# Refining a minibinder against a Nonomuraea DUF6968 protein

The target was a DUF6968 domain-containing protein from Nonomuraea. Its binding site spanned a helical face, neighboring strands and loops, mixing hydrophobic side chains with polar and charged ones. All structures and binding effects described here were predicted by computation, not measured in a laboratory.

Target sequence: MYEIAQRVLTLLTEPQREVTVTVGLPYEEPTGEWSCPYRIDGLAGWEHERKVSGVDSIQALEIVLTVVRSALEGSPEARDGLLVWEEFT

Starting minibinder, 69 residues: SRRERRRAYLMRALRKLLEDNDFKLEEAEINDVFERGIAEAEKRGDMARAINYLVPAYFEVAREKEAAQ

In silico complex, binder last:
Amino acid sequence: MYEIAQRVLTLLTEPQREVTVTVGLPYEEPTGEWSCPYRIDGLAGWEHERKVSGVDSIQALEIVLTVVRSALEGSPEARDGLLVWEEFT
Amino acid sequence: SRRERRRAYLMRALRKLLEDNDFKLEEAEINDVFERGIAEAEKRGDMARAINYLVPAYFEVAREKEAAQ
């Protein structure tokens, strides 16, 4: 994928590790649908390129961010309070 | 009808989401995800983004399936 966005989270295990969300540039498929590739390195079962599809590139981006949020929030690591990211103020 | 066409479109979108991400569900579970997501979108008055509600609904059903094993 051509990477366009990334978020790095800290997994508070011993030793600490990183979880990296990567989102790629949406692309148009031959069907006219738009796909958005993504992956989440550091979460078991998510460490390979996957994709979501929408009617246009904006919808594909909306869906991918929802999938990423749901996967992180639903992970055992997040439920144990071990998955955090830096905040800015 | 428009309602029937919207539901058919959303079911096709759900099945593509499941396939593209290797999310394995039985037919009854797929229908459960669909109805949960649609109900949440209707409750919030946000049918324009109904696909986005199918996503958390999938994760709910998947977690329940895992816990039942």

In the starting model, the binder's helix 1 lay mainly against the target's strands, and its loop residue Phe23 touched target Trp46. Binder helix 3 met the target helix that carries Ile63, Thr66, Val67, Ser70 and Ala71. Each candidate was built from the best design so far and compared with it.

## 1. V55Y

V55Y, in binder helix 3, was predicted to destabilize the complex severely. Binder Val55 had rested against target Thr66 and Val67, whereas the tyrosine candidate had no reliable binding arrangement. A large aromatic ring may not have fitted where a compact valine lay between two helices. Valine stayed.

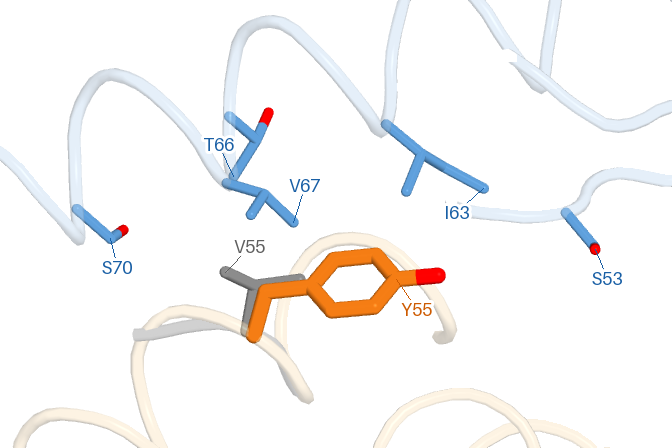
V55Y is shown with the old side chain in gray, the new one in orange and target residues, including Thr66 and Val67, in blue. These views use one predicted model apiece and draw its polar contacts as dashes; the text follows the consensus of the predictions, so the two can differ.

## 2. F59L

With F59L, one turn farther along helix 3, predicted affinity decreased sharply. Binder Phe59 had contacted target Trp46, Ser70 and Ala71, but the leucine candidate could not be placed with confidence and was dropped. Leucine is also hydrophobic, so the loss suggested that the size and flat face of the ring mattered.

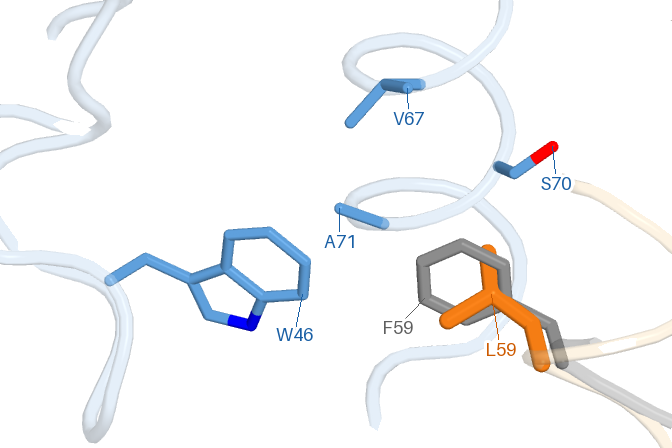
F59L is shown beside target Trp46, Val67, Ser70 and Ala71.

## 3. V55E

V55E underperformed by a wide margin in silico and was discarded. Valine's packing against target Thr66 and Val67 gave way to an uncertain pose. Glutamate is longer and charged, and stripping water from its carboxylate would probably be costly on this uncharged patch.

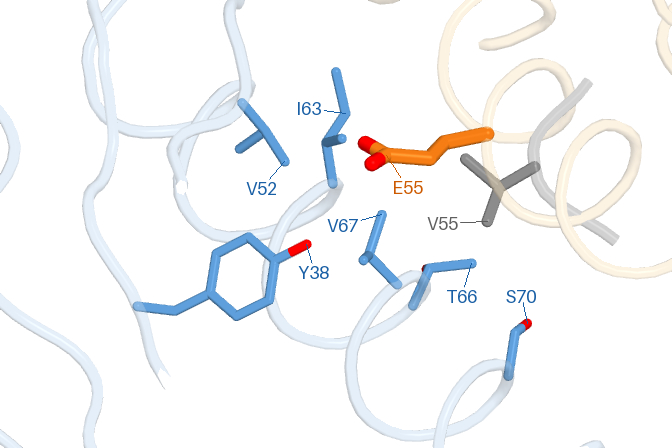
V55E appears among target residues including Ile63, Thr66 and Val67.

## 4. F59H+R63Q

The helix 3 pair F59H+R63Q greatly decreased predicted affinity. Histidine replaced the phenyl ring facing target Trp46 with a smaller, more polar ring, while glutamine removed a positive binder charge near target Arg79. Relieving that repulsion might have helped in principle, but no dependable pose emerged, and the effects could not be separated. Neither change was kept.

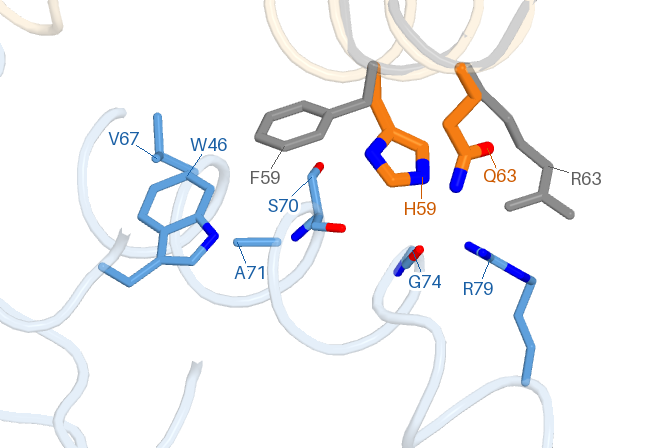
F59H+R63Q is laid onto the earlier design's pose, near target Trp46, Ser70, Ala71 and Arg79.

## 5. R2E

R2E, at the start of binder helix 1, was predicted to stabilize the complex. Neither the arginine nor the glutamate made a lasting contact with the target, although elsewhere binder Glu66 gained a salt bridge to target Arg79.

Any benefit was probably indirect. Glutamate suits the partial positive charge at a helix's N-terminus, and it may also have eased repulsion in this arginine-rich stretch. This candidate became the best design so far.

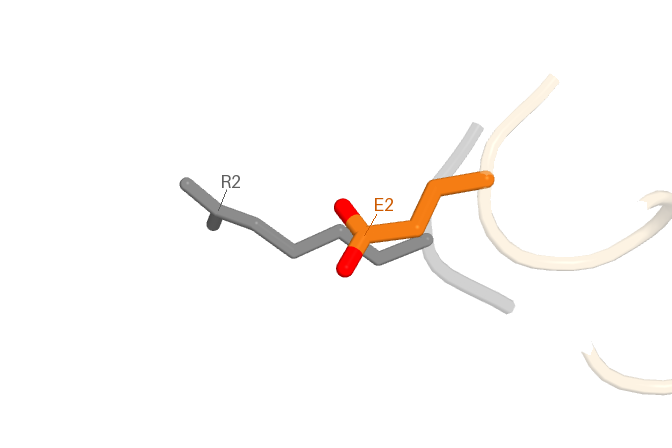
R2E is shown with no target residue close enough to be drawn.

## 6. F59W+E66F

F59W+E66F, both in helix 3, was predicted to destabilize the complex strongly. Tryptophan enlarged the ring that had met target Trp46, Ser70 and Ala71, and phenylalanine removed the carboxylate paired with target Arg79. Crowding or the missing charge could have contributed, but the pose was too uncertain to tell. Both changes were set aside.

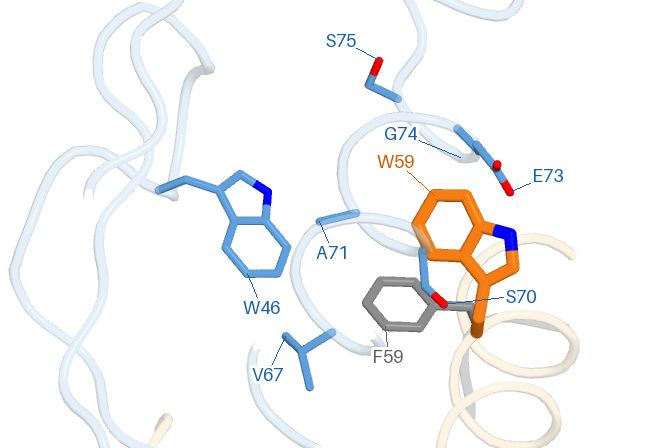
F59W is laid onto the earlier design's pose, near target Trp46, Ser70, Ala71 and Gly74.

## 7. V55M

Predicted affinity decreased steeply with V55M. Methionine still touched target Val67 but lost valine's contact with Thr66, and the salt bridge from binder Arg49 to target Glu62 disappeared. Packing gained elsewhere, including binder Leu17 against target Val52 and binder Ile51 against target Gln59, did not compensate.

Hydrophobicity alone therefore seemed insufficient at binder position 55. The short, branched valine probably fitted better, and it was retained.

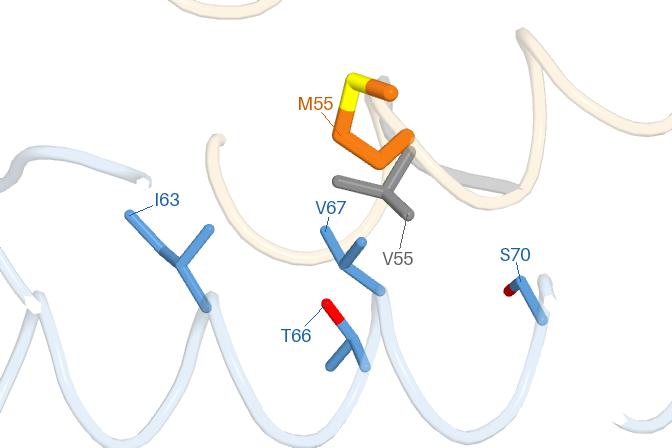
V55M is shown with target Ile63, Thr66, Val67 and Ser70.

## 8. V55Q

V55Q heavily underperformed in silico and was not kept. No trustworthy pose showed what replaced valine's contacts with target Thr66 and Val67. Glutamine resembles glutamate without the charge, so charge alone was unlikely to explain the earlier loss. Tyrosine, glutamate, methionine and glutamine all reach farther than valine, which pointed to limited room.

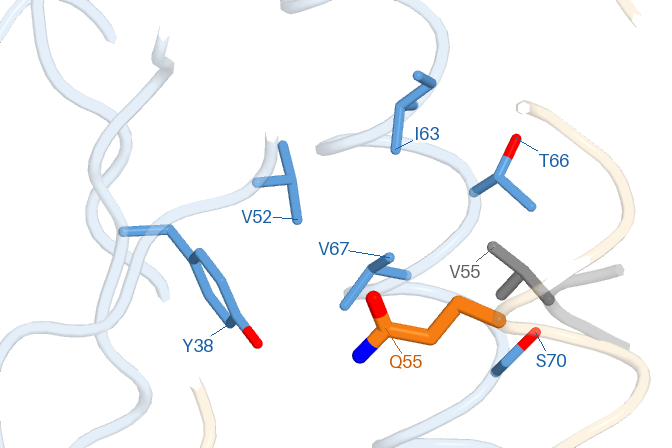
V55Q appears beside target residues including Val52, Thr66 and Val67.

## 9. N21D

N21D, in binder helix 1, caused a large decrease in predicted affinity. Binder Asn21 had hydrogen-bonded to target Tyr38 and the backbone of target Lys51. It had also leaned against target Arg50 and bonded to it through its own backbone.

The aspartate candidate had no convincing placement. Aspartate has nearly the same shape as asparagine, but its charged side chain cannot donate a hydrogen bond, which plausibly disrupted this network. Asparagine remained.

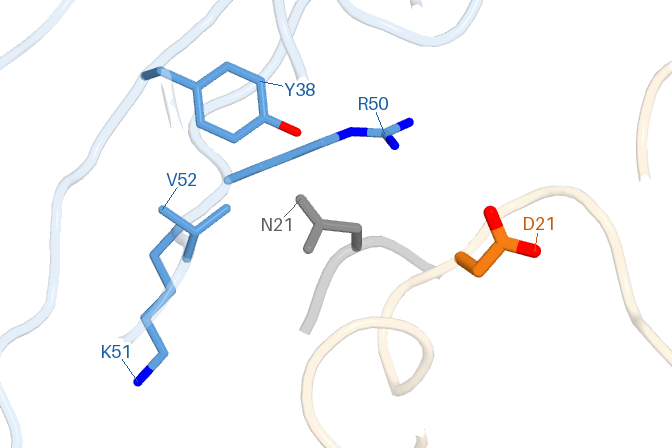
N21D is laid onto the earlier design's pose, beside target Tyr38, Arg50, Lys51 and Val52.

## 10. L17F

L17F, also in helix 1, underperformed in silico. Leucine had only grazed target Val52 and Val67, whereas phenylalanine packed against both. Binder Pro56 also gained contact with target Thr66, while binder Glu66 lost its salt bridge to target Arg79.

These contacts did not clearly explain the result, though the larger ring may have shifted how the binder sat. Leucine was kept.

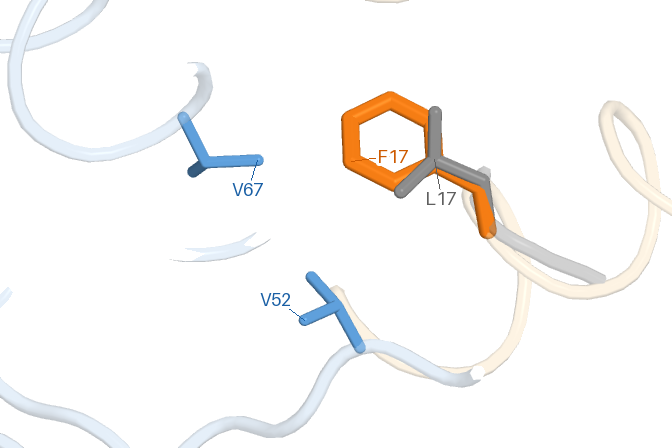
L17F is shown with target Val52 and Val67.

## 11. I51M

Predicted affinity increased with I51M, in helix 3. Like isoleucine, methionine lay against target Ile63, so the differences appeared elsewhere. Binder Leu17 settled against target Val52, binder Pro56 met target Thr66, and binder Asn52 recovered a hydrogen bond to that threonine seen in the starting model. The salt bridges from binder Arg49 to target Glu62 and from binder Glu66 to target Arg79 were lost.

The flexible, unbranched methionine may have let the helices nest better, outweighing those ion pairs. I51M was carried forward with R2E.

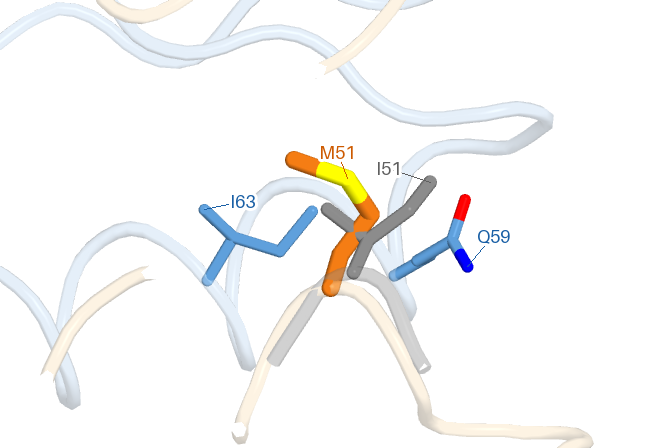
I51M is shown next to target Gln59 and Ile63.

## 12. F59Y

F59Y was predicted to destabilize the complex greatly and was rejected. Phenylalanine's contacts with target Trp46, Ser70 and Ala71 gave way to a poorly defined pose. Tyrosine adds only a hydroxyl, so this spot may have lacked either the room or a hydrogen-bond partner for it.

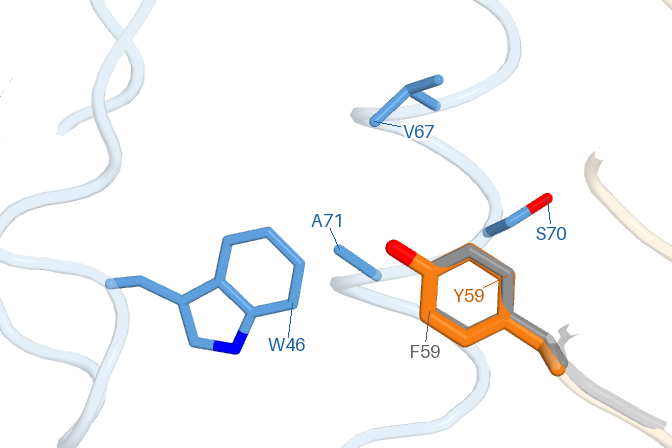
F59Y appears with target Trp46, Val67, Ser70 and Ala71.

## 13. R49H+N52L

R49H+N52L outperformed the best design so far in silico. In the binder loop before helix 3, His49 only brushed target Glu62, as arginine had. Within the helix, Leu52 traded asparagine's hydrogen bond to target Thr66 for packing against target Glu62 and Ile63. Binder Asn21 and Pro56 lost their packing against target Arg50 and Thr66, respectively.

Extra hydrophobic coverage of target Ile63 was a plausible explanation, but neither change was tested alone. Both were carried forward.

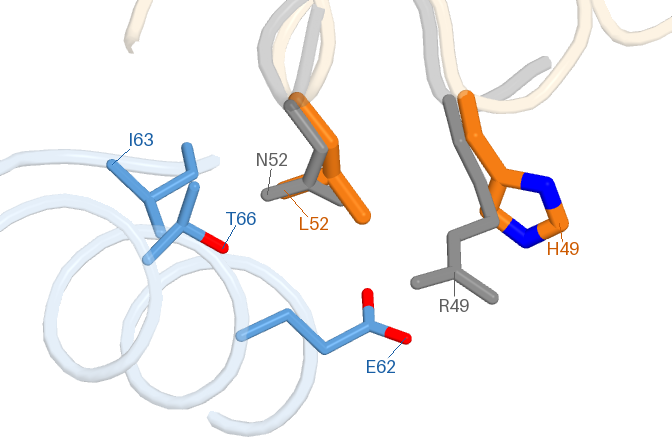
R49H+N52L is shown with target Glu62, Ile63 and Thr66.

## 14. L54I

L54I, in helix 3, increased predicted affinity. Neither side chain touched the target consistently, yet packing returned between binder Asn21 and target Arg50, and between binder Pro56 and target Thr66. Isoleucine branches closer to the backbone than leucine, which may have adjusted the binder's own packing and repositioned its binding face. The change joined the best design so far.

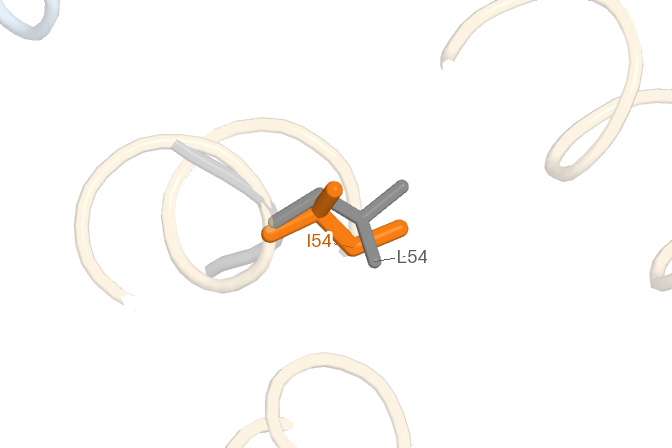
L54I is shown without target residues, as none is near enough to draw.

## 15. L52I+P56L

L52I+P56L, both in helix 3, was predicted to destabilize the complex. Binder Ile52 kept leucine's contacts with target Glu62 and Ile63 and also reached Thr66. Binder Leu56 touched that threonine as proline had, and binder Lys16 gained a salt bridge to target Glu33.

The added contacts did not account for the loss. Replacing proline could have altered the helix's shape, but either change might have been responsible, and neither was kept.

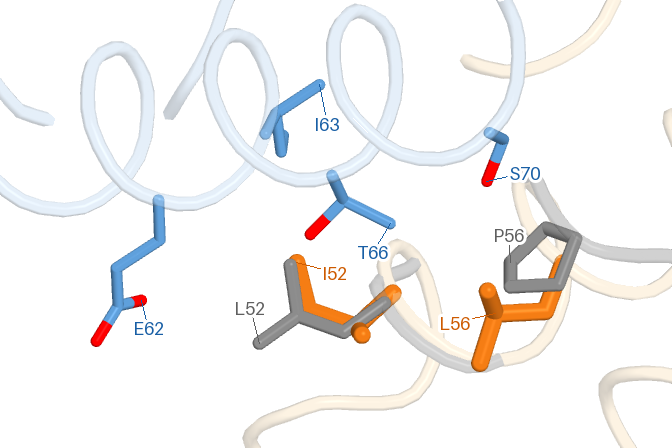
L52I+P56L appears beside target Glu62, Ile63, Thr66 and Ser70.

## 16. F59Y

F59Y, now tried on the design that also carried R49H+N52L and L54I, sharply decreased predicted affinity. This time the contacts could be read: tyrosine still met target Ser70 and Ala71 but lost phenylalanine's packing against Trp46. The hydroxyl may have displaced the ring from its aromatic partner. Phenylalanine stayed.

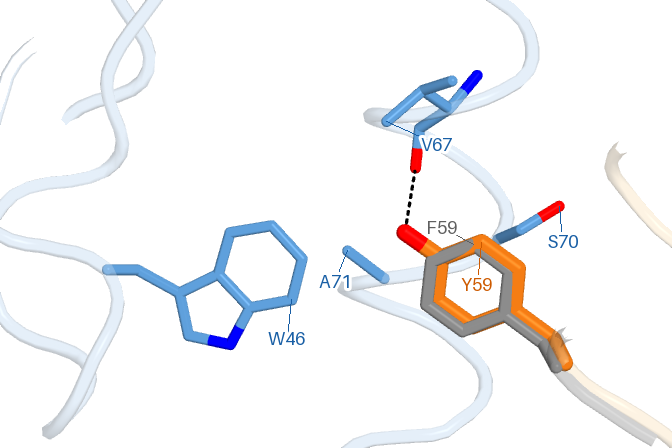
F59Y is shown among target Trp46, Val67, Ser70 and Ala71.

## 17. M51Q

M51Q underperformed severely in silico. Glutamine preserved methionine's contact with target Ile63 and added a hydrogen bond to the backbone of target Ser53. However, binder Leu17 no longer packed against target Val52, nor binder Pro56 against target Thr66.

The new bond may not have repaid the cost of placing a polar amide where nonpolar isoleucine and methionine had both been accommodated. Methionine was retained.

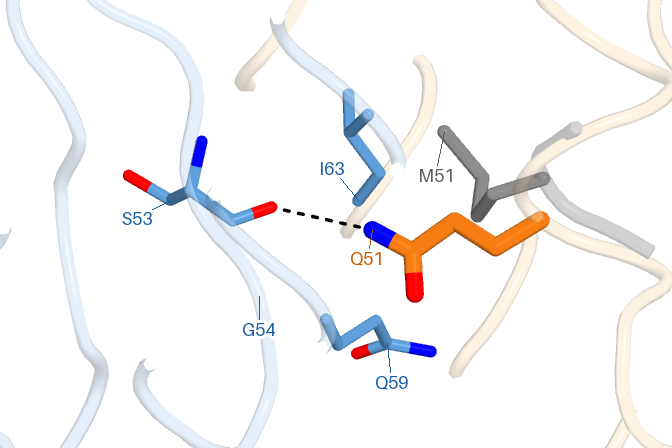
M51Q is shown with target Ser53, Gly54, Gln59 and Ile63.

## 18. F59D

F59D was predicted to destabilize the complex by a large margin and was discarded. The candidate had no well-supported pose. Aspartate removed the ring that had met target Trp46, Ser70 and Ala71, and its short, charged side chain was probably a poor match for that largely nonpolar surface.

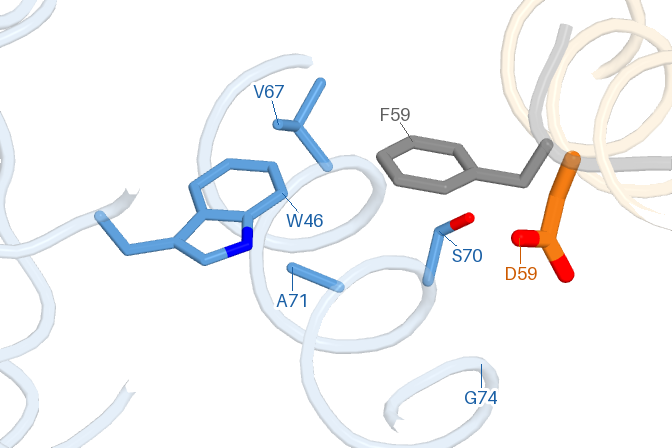
F59D appears near target Trp46, Val67, Ser70, Ala71 and Gly74.

## The final design

The overall best was candidate 14, which carried R2E+R49H+I51M+N52L+L54I. It far outperformed the starting design in silico, and its interface was predicted with confidence.

Final sequence: SERERRRAYLMRALRKLLEDNDFKLEEAEINDVFERGIAEAEKRGDMAHAMLYIVPAYFEVAREKEAAQ

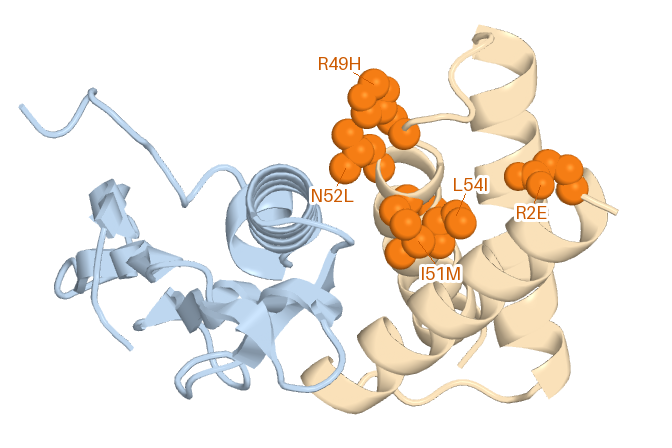
The whole final complex is shown with the target in pale blue, the binder in pale orange and the side chains that differ from the start as orange spheres.

## What this target wants from a binder

The predictions favored keeping three binder anchors: a compact Val55 against target Thr66 and Val67, the plain aromatic ring of Phe59 against target Trp46, Ser70 and Ala71, and the neutral amide of Asn21 beside target Tyr38, Arg50 and Lys51. Every candidate that altered one suffered a large predicted loss, although only aspartate was tried at position 21.

Around target Ile63, the predictions favored hydrophobic binder side chains: Met51, and Leu52 as tested together with His49. They also favored binder Glu2 and Ile54, which made no steady contact and may have acted through the binder's own structure.

The predictions argued against longer side chains at binder position 55, smaller or more polar ones at 59, glutamine at 51 and phenylalanine at 17. Extra contacts or salt bridges did not reliably increase predicted affinity. The favored designs left the anchors intact and refined the packing around them.